The binder covers a face of beta strands on an ACT domain-containing protein from Pseudonocardia. Small residues and leucines make up much of this surface, and an aspartate-rich loop runs along one edge.

Target sequence: MTAALLPAPTAPDVPEMPDHMSVTVAVTGGLDGVQRVVTLLRGRGYPVRGLTADLADDDTGALGVRLPLTAEEAELLVARLHRLPAVLHATVG

Starting nanobody sequence: QLQLVESGGGLVQAGGSMRLSCAASRNIRRYEVGWHRQAPGKQRELVAKILVKFTSYADSVKGRFTISRDNTKNTVYLQMNSLKVEDTAVYYCAATDLKIKETYWGQGTQVTVSS

Computed backbone of the complex, before any changes:
Amino acid sequence: MTAALLPAPTAPDVPEMPDHMSVTVAVTGGLDGVQRVVTLLRGRGYPVRGLTADLADDDTGALGVRLPLTAEEAELLVARLHRLPAVLHATVG
Amino acid sequence: QLQLVESGGGLVQAGGSMRLSCAASRNIRRYEVGWHRQAPGKQRELVAKILVKFTSYADSVKGRFTISRDNTKNTVYLQMNSLKVEDTAVYYCAATDLKIKETYWGQGTQVTVSS
């Protein structure tokens, strides 16, 4: 048995969140637009940590997606999102 | 045709605060609204934008500036705190209808931060 103490834990003893990016996505088609974005995120295995949506009216809305990506990976996600007909605009931030 | 009118600019001491307003002539709930600024001899740059409840900021203003909206007044605000001399610029409100890709601009309001 070692007599040495383990390094003191940092307090609080909560796992550090990975670095994450926020991506904002403007959609058309209401909940159908939201569903299409979620389908892309799930289908490509993106590690989504937060997902929020708000509809401005019956046809226009926005999603915020929070996930641990590098800047390069976030640019690829934005490009993929722009290919969806329901996506009006997507940006990091 | 959407019209935007900025107000609230003026002279302020460094370290001070100021709130800009962008009043729209009609409902802007579905528009992406942004504040841009242009200092003399520089390119116009995006400072902050808001789409529904989602906000984004230029790195140079994060933690100091807050964009918000009041849909009952068709107005978007920019709260600017901890102002620096380099924040001196004409500030423009812009609203974009993302479906038709049309952007409407206000006339601009001058913000001058003195040391």

All structures and binding outcomes here come from modelling and scoring the complex, and none is measured. Residues are numbered sequentially along each chain, not by an antibody scheme. Each mutant is built on and compared with the baseline, the best design so far.

The first mutant changes the binder's Phe54 to Trp in CDR2, where the phenyl ring rests on target Thr24, Thr52, Ala62, Leu63 and Gly64. The substitution is predicted to impair binding severely. The model cannot place this binder reliably, which suggests that the larger indole does not fit the patch.

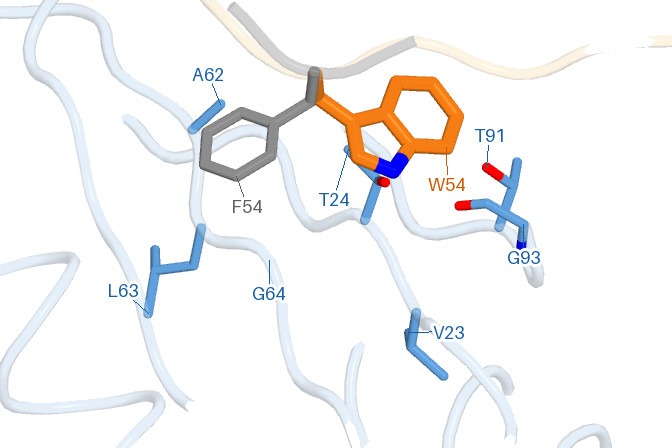
Phe54 to Trp, overlaid on the baseline pose near target Thr24, Ala62 and Gly64, with the old side chain gray, the new one orange and target residues blue. The close-ups each come from a single predicted structure, whose polar contacts are dashed; the description keeps to bonds found in a majority of the models.

In CDR1, Arg30 to Asn is paired with Glu32 to Asn. The arginine lies against target Thr60, and the glutamate grazes target His89. Computed binding goes down. No dependable pose emerges, so contacts cannot explain the loss.

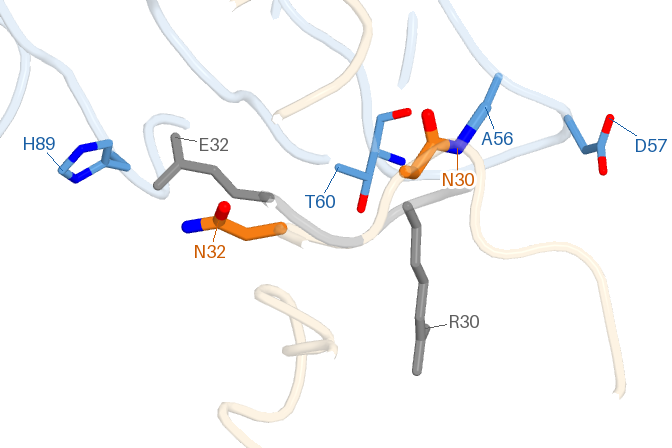
Arg30 to Asn and Glu32 to Asn, near target Thr60 and His89.

Arg29 to Gly comes with Glu32 to Asp, which shortens the acid near target His89. Arg29 hydrogen-bonds to the target backbone at Leu55 and Ala56 and leans on the latter. This mutant is predicted to bind worse. Its placement is uncertain, and although losing the arginine's contacts is a plausible cause, either substitution could be responsible.

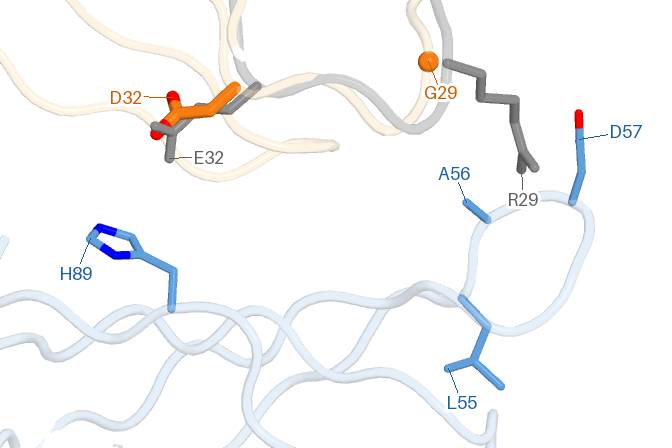
Arg29 to Gly and Glu32 to Asp, with target Leu55, Ala56 and His89.

Arg30 to Tyr alters the contact with target Thr60, while Lys99 to Arg replaces a CDR3 residue that forms a salt bridge with target Asp59 and touches Leu88. The pair is inferior by the score. No convincing complex forms, so keeping the positive charge at position 99 is evidently not enough in this combination.

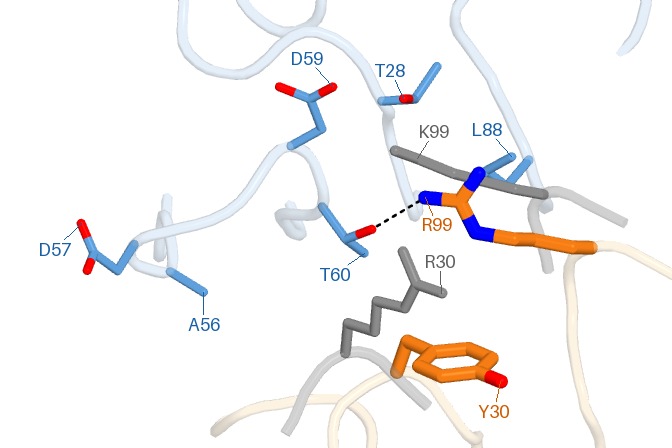
Lys99 to Arg and Arg30 to Tyr, near target Asp59, Thr60 and Leu88.

Arg30 to Ser, on its own, trims the side chain lying on target Thr60. It is predicted to improve binding and becomes the baseline. Serine keeps the Thr60 contact, although the binder's Arg29 loses its hydrogen bond to target Leu55. No new contact explains the gain, but a short side chain may settle more easily beside the loop.

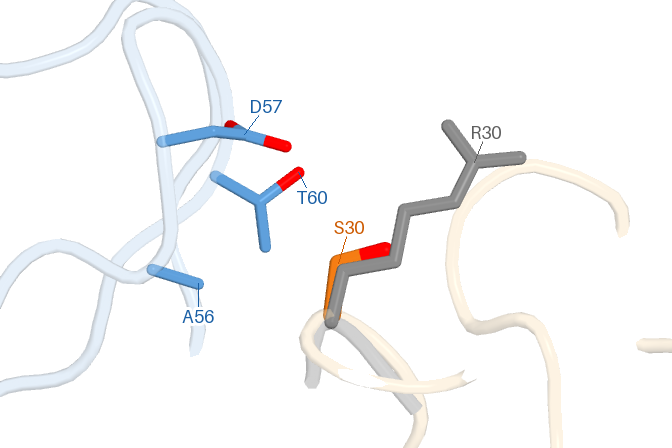
Arg30 to Ser, beside target Ala56, Asp57 and Thr60.

Val52 to Gly and Lys53 to Ile change neighbours in CDR2. The valine sits against target Asp54, Ala56 and Ala62, while the lysine only brushes Asp54. Computed binding goes up, and both substitutions are carried forward. Gly52 makes little contact, but Ile53 lies against Asp54 and hydrogen-bonds to it through its own backbone, and the binder's Arg29 now meets target Asp57. Glycine may free the loop to form that backbone bond, though the two effects cannot be separated.

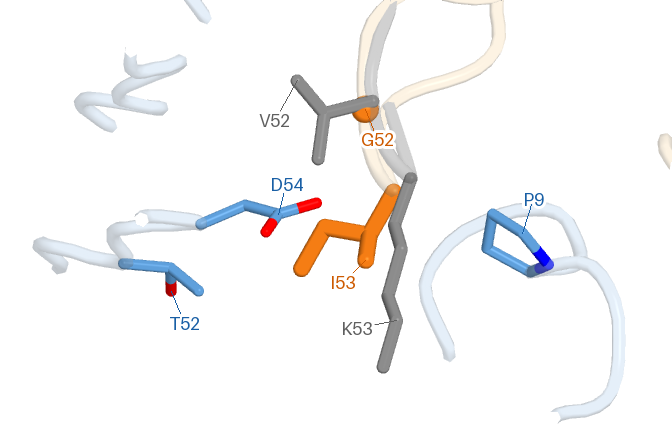
Val52 to Gly and Lys53 to Ile, with the old binder overlaid on the new pose near target Thr52 and Asp54.

Ile53 to Arg replaces that partner of target Asp54, and Leu98 to His replaces a CDR3 residue resting on target Leu88 and His89. Together they are predicted to diminish binding. Arg53 keeps the backbone bond but leans on target Thr52, and His98 trades Leu88 for target Ala26. The binder's Lys99 gains target Thr60, while Arg29 leaves Asp57. The new contacts apparently do not repay the packing given up.

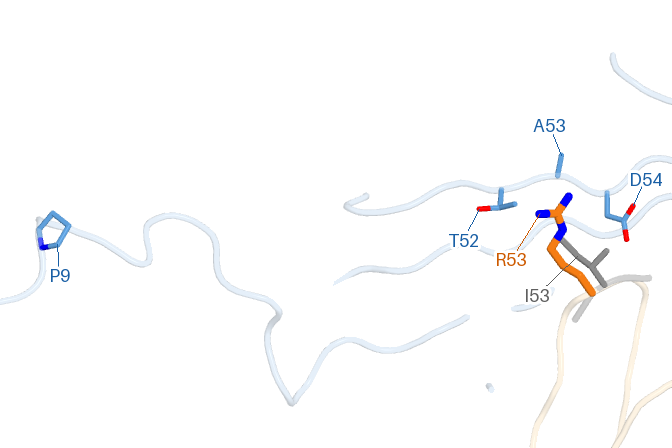
Ile53 to Arg, near target Thr52, Ala53 and Asp54.

Ser30 to Lys is combined with Ile53 to Thr. The serine now only skims target Asp57 and Thr60, while the isoleucine holds target Asp54. The mutant is predicted to bind worse. Lys30 makes no firmer contact despite the nearby acid, and Thr53 retains the backbone bond without the packing, which hints that isoleucine's nonpolar bulk matters.

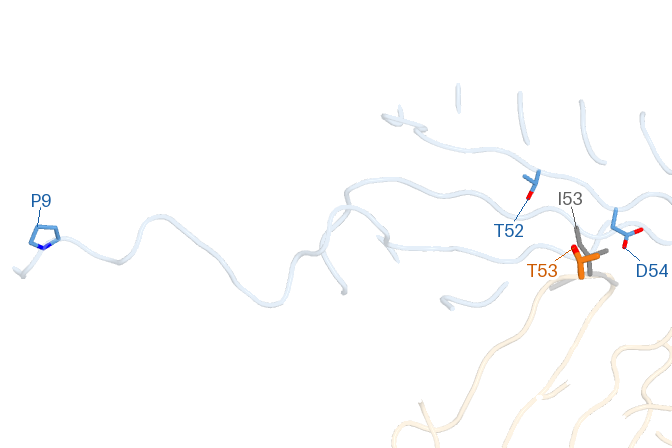
Ile53 to Thr, with target Pro9, Thr52 and Asp54.

Ser30 to Tyr and Gly52 to Val enlarge two lightly engaged residues, the first near target Asp57 and Thr60 and the second near Asp54. Computed binding drops sharply. Yet contacts are gained: Tyr30 meets target Ala56, Asp58 and Thr60, Val52 meets Asp54 and Ala62, and the binder's Lys99 adds a salt bridge to Asp58 and a hydrogen bond to Thr60. However, Ile53 loses its backbone bond and Arg29 its Asp57 contact, so the added bulk may push the loops out of a better arrangement.

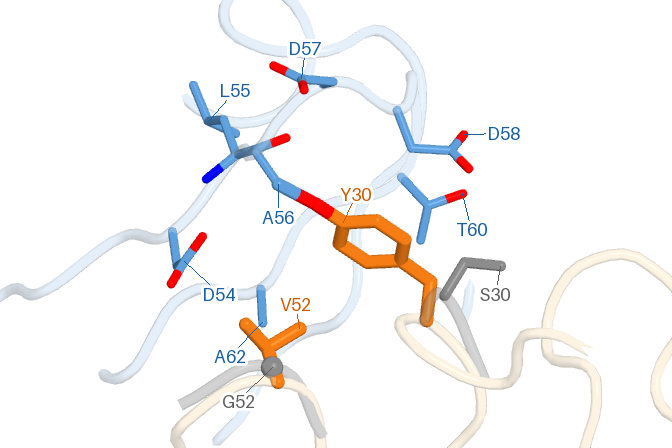
Ser30 to Tyr and Gly52 to Val, near target Asp54, Ala56, Asp58, Thr60 and Ala62.

Lys49 to Leu changes a residue just touching target Thr91, and Phe54 to Tyr adds a hydroxyl to the ring over target Ala62, Leu63 and Gly64. The result is far inferior by the score. There is no trustworthy pose; burying the hydroxyl could be costly, but Leu49 may share the blame.

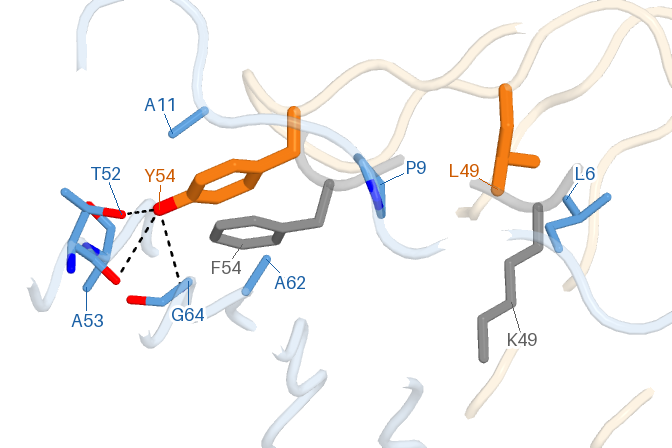
Phe54 to Tyr and Lys49 to Leu, with target Thr52, Ala62 and Gly64.

Thr55 to Pro accompanies Leu98 to Tyr. The threonine grazes target Thr10, and the leucine contacts target Leu88 and His89. The pair is predicted to boost binding, and both join the baseline. Tyr98 keeps both contacts and adds a hydrogen bond to His89, while Pro55 has no lasting partner. The binder's Leu51 also reaches target Thr24, though Lys101 loses its hydrogen bond to the Leu88 backbone. Tyrosine's mix of packing and polarity may explain the gain, but proline could contribute by stiffening CDR2.

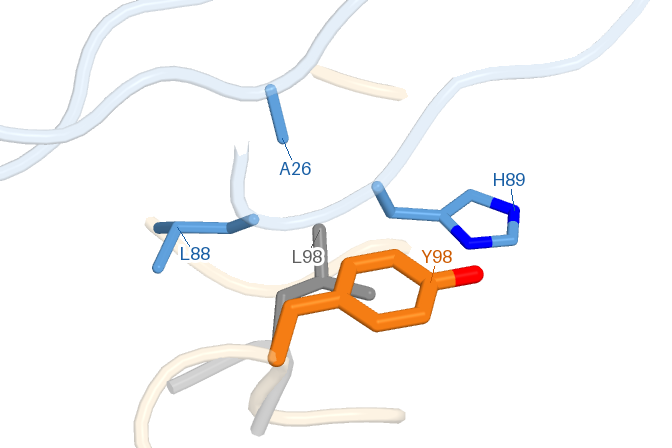
Leu98 to Tyr, beside target Ala26, Leu88 and His89.

Lys49 to Leu, near target Thr91, is now paired with Leu51 to Gly, which removes a side chain spanning target Thr24, Ala26 and Ala62. This is predicted to impair binding greatly. The binder finds no reliable position, plausibly because glycine leaves a hydrophobic gap, although neither substitution is tested alone.

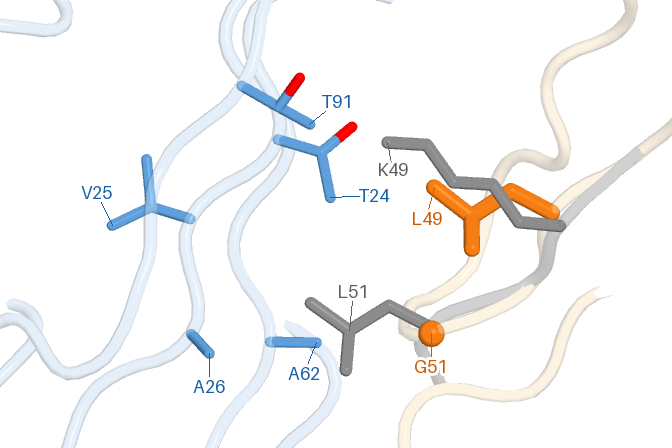
Leu51 to Gly and Lys49 to Leu, overlaid on the baseline pose near target Thr24, Ala26, Ala62 and Thr91.

Phe54 to Ser and Tyr98 to Thr exchange two rings for small polar groups, one on the patch around target Ala62 and the other at Leu88 and His89. The mutant is predicted to bind much worse. Its pose is unresolved, as might follow from stripping packing surface from two loops at once.

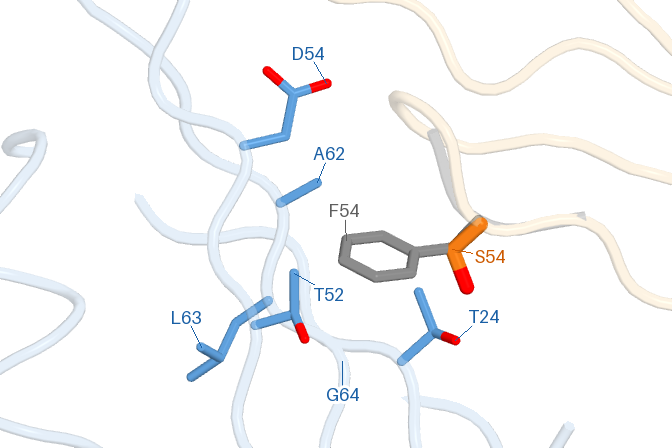
Phe54 to Ser, overlaid on the baseline pose near target Thr24, Thr52 and Ala62.

Tyr31 to Leu alters a CDR1 residue with no persistent target contact. Computed binding is essentially unchanged, and the baseline keeps tyrosine. Leucine finds no partner either, which probably explains the indifference.

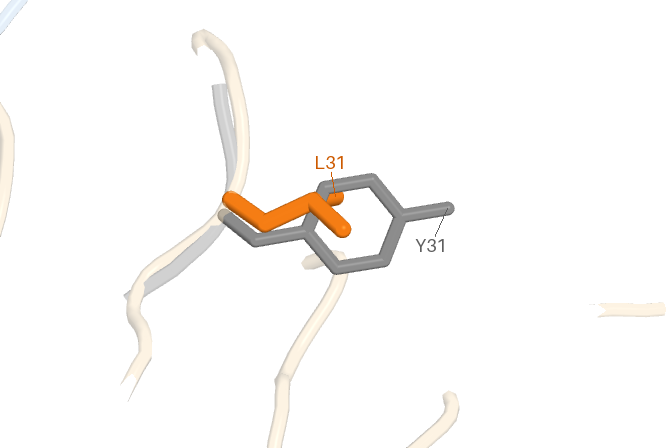
Tyr31 to Leu, with no target residue close enough to draw.

Phe54 to Thr removes the ring from the patch around target Ala62, and Lys99 to Asn removes the charge paired with target Asp59. Computed binding falls steeply. The model settles on no clear complex, and the loss of either hydrophobic cover or the salt bridge could be the cause.

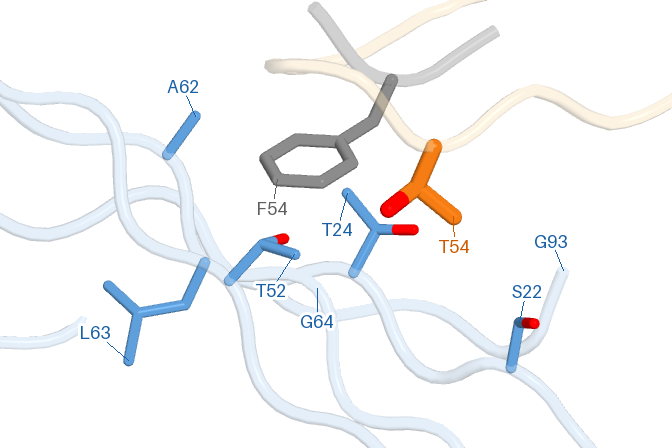
Phe54 to Thr, with target Thr24, Thr52, Ala62 and Gly64.

Gly52 to Pro, at a light contact with target Asp54 and Ala62, comes with Tyr98 to Gly, at the contact with target Leu88 and His89. The combination is predicted to diminish binding greatly. With no credible pose, the reasons are conjecture: proline may distort CDR2, and glycine can supply neither tyrosine's packing nor its hydroxyl.

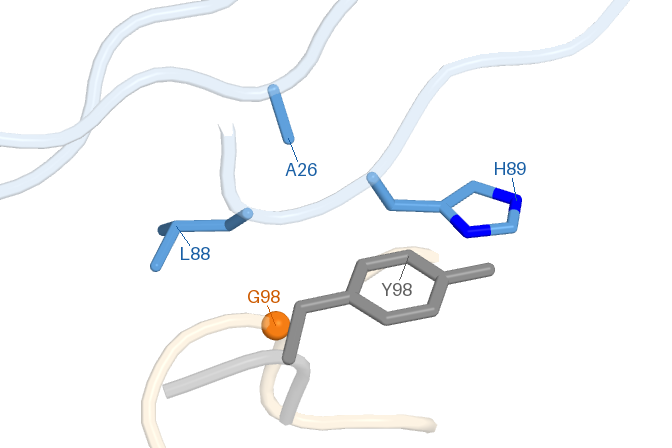
Tyr98 to Gly, overlaid on the baseline pose near target Ala26, Leu88 and His89.

Arg29 to Phe replaces the side chain lying along target Asp57. It is inferior by the score. Phe29 makes no sustained contact, and the binder's Lys99 slips off target Leu88. An acidic loop probably suits a flexible, positive side chain better than a nonpolar ring.

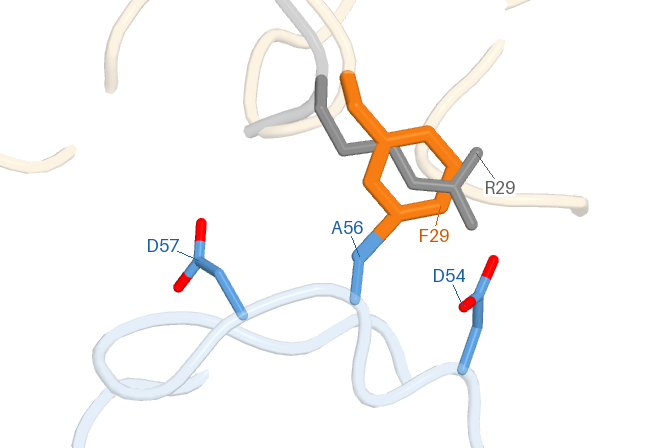
Arg29 to Phe, near target Asp54, Ala56 and Asp57.

Phe54 to Ile puts a branched aliphatic group where the ring covers target Thr24, Thr52, Ala62, Leu63 and Gly64. Predicted binding stays about level, and phenylalanine is retained. Ile54 keeps all those partners except Thr24. The binder's Tyr98 loses its Leu88 contact and His89 hydrogen bond, while Lys99 adds packing against target Asp59. Hydrophobic character and fit seem to matter more here than aromaticity.

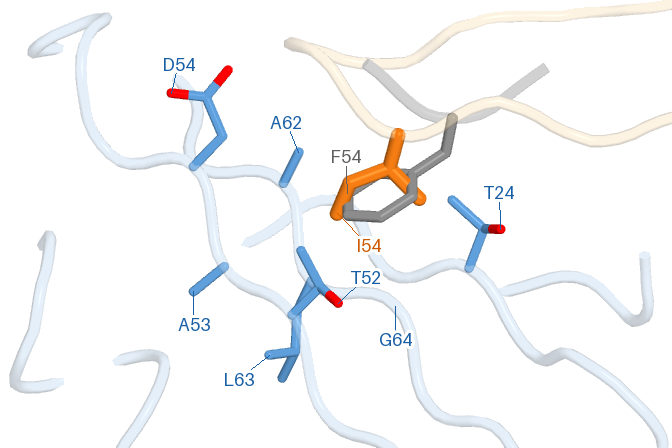
Phe54 to Ile, with target Thr24, Thr52, Ala62, Leu63 and Gly64.

The best design overall carries Arg30 to Ser, Val52 to Gly, Lys53 to Ile, Thr55 to Pro and Leu98 to Tyr. It is predicted to bind far better than the starting nanobody, with moderate confidence in the modelled interface.

Final sequence: QLQLVESGGGLVQAGGSMRLSCAASRNIRSYEVGWHRQAPGKQRELVAKILGIFPSYADSVKGRFTISRDNTKNTVYLQMNSLKVEDTAVYYCAATDYKIKETYWGQGTQVTVSS

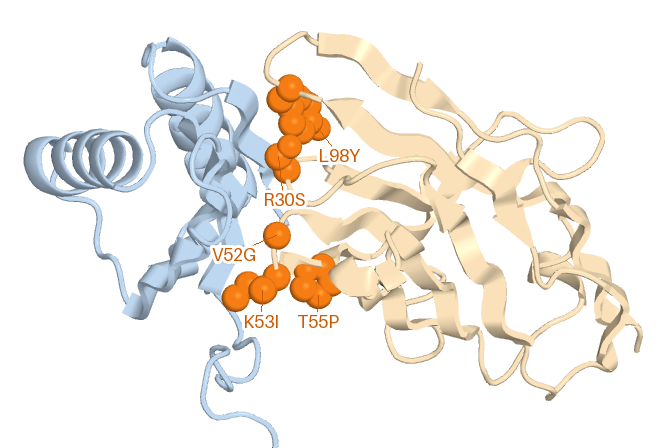
The whole final complex, with the target pale blue, the binder pale orange and side chains that differ from the start as orange spheres.

The predictions favor a binder whose CDR2 lays nonpolar side chains across the target's strands: Leu51 over Thr24, Ala26 and Ala62, and Phe or Ile at position 54 over the patch around Leu63. They also favor Gly52 together with Ile53, whose backbone bonds to target Asp54. In CDR3, the preferred arrangement has Tyr98 on target Leu88 and His89, and Lys99 paired with target Asp59. Beside the acidic loop, CDR1 scores best with arginine at 29 and a small serine at 30.

The clearest things to avoid are Trp at binder position 54 and Phe at 29. Paired substitutions also argue, less directly, against polar residues at 54, bulk at 30 and 52, and cutting back the side chains at 51, 98 or 99. Extra contacts along the acidic loop are not favored when they come with the loss of the backbone bond to target Asp54.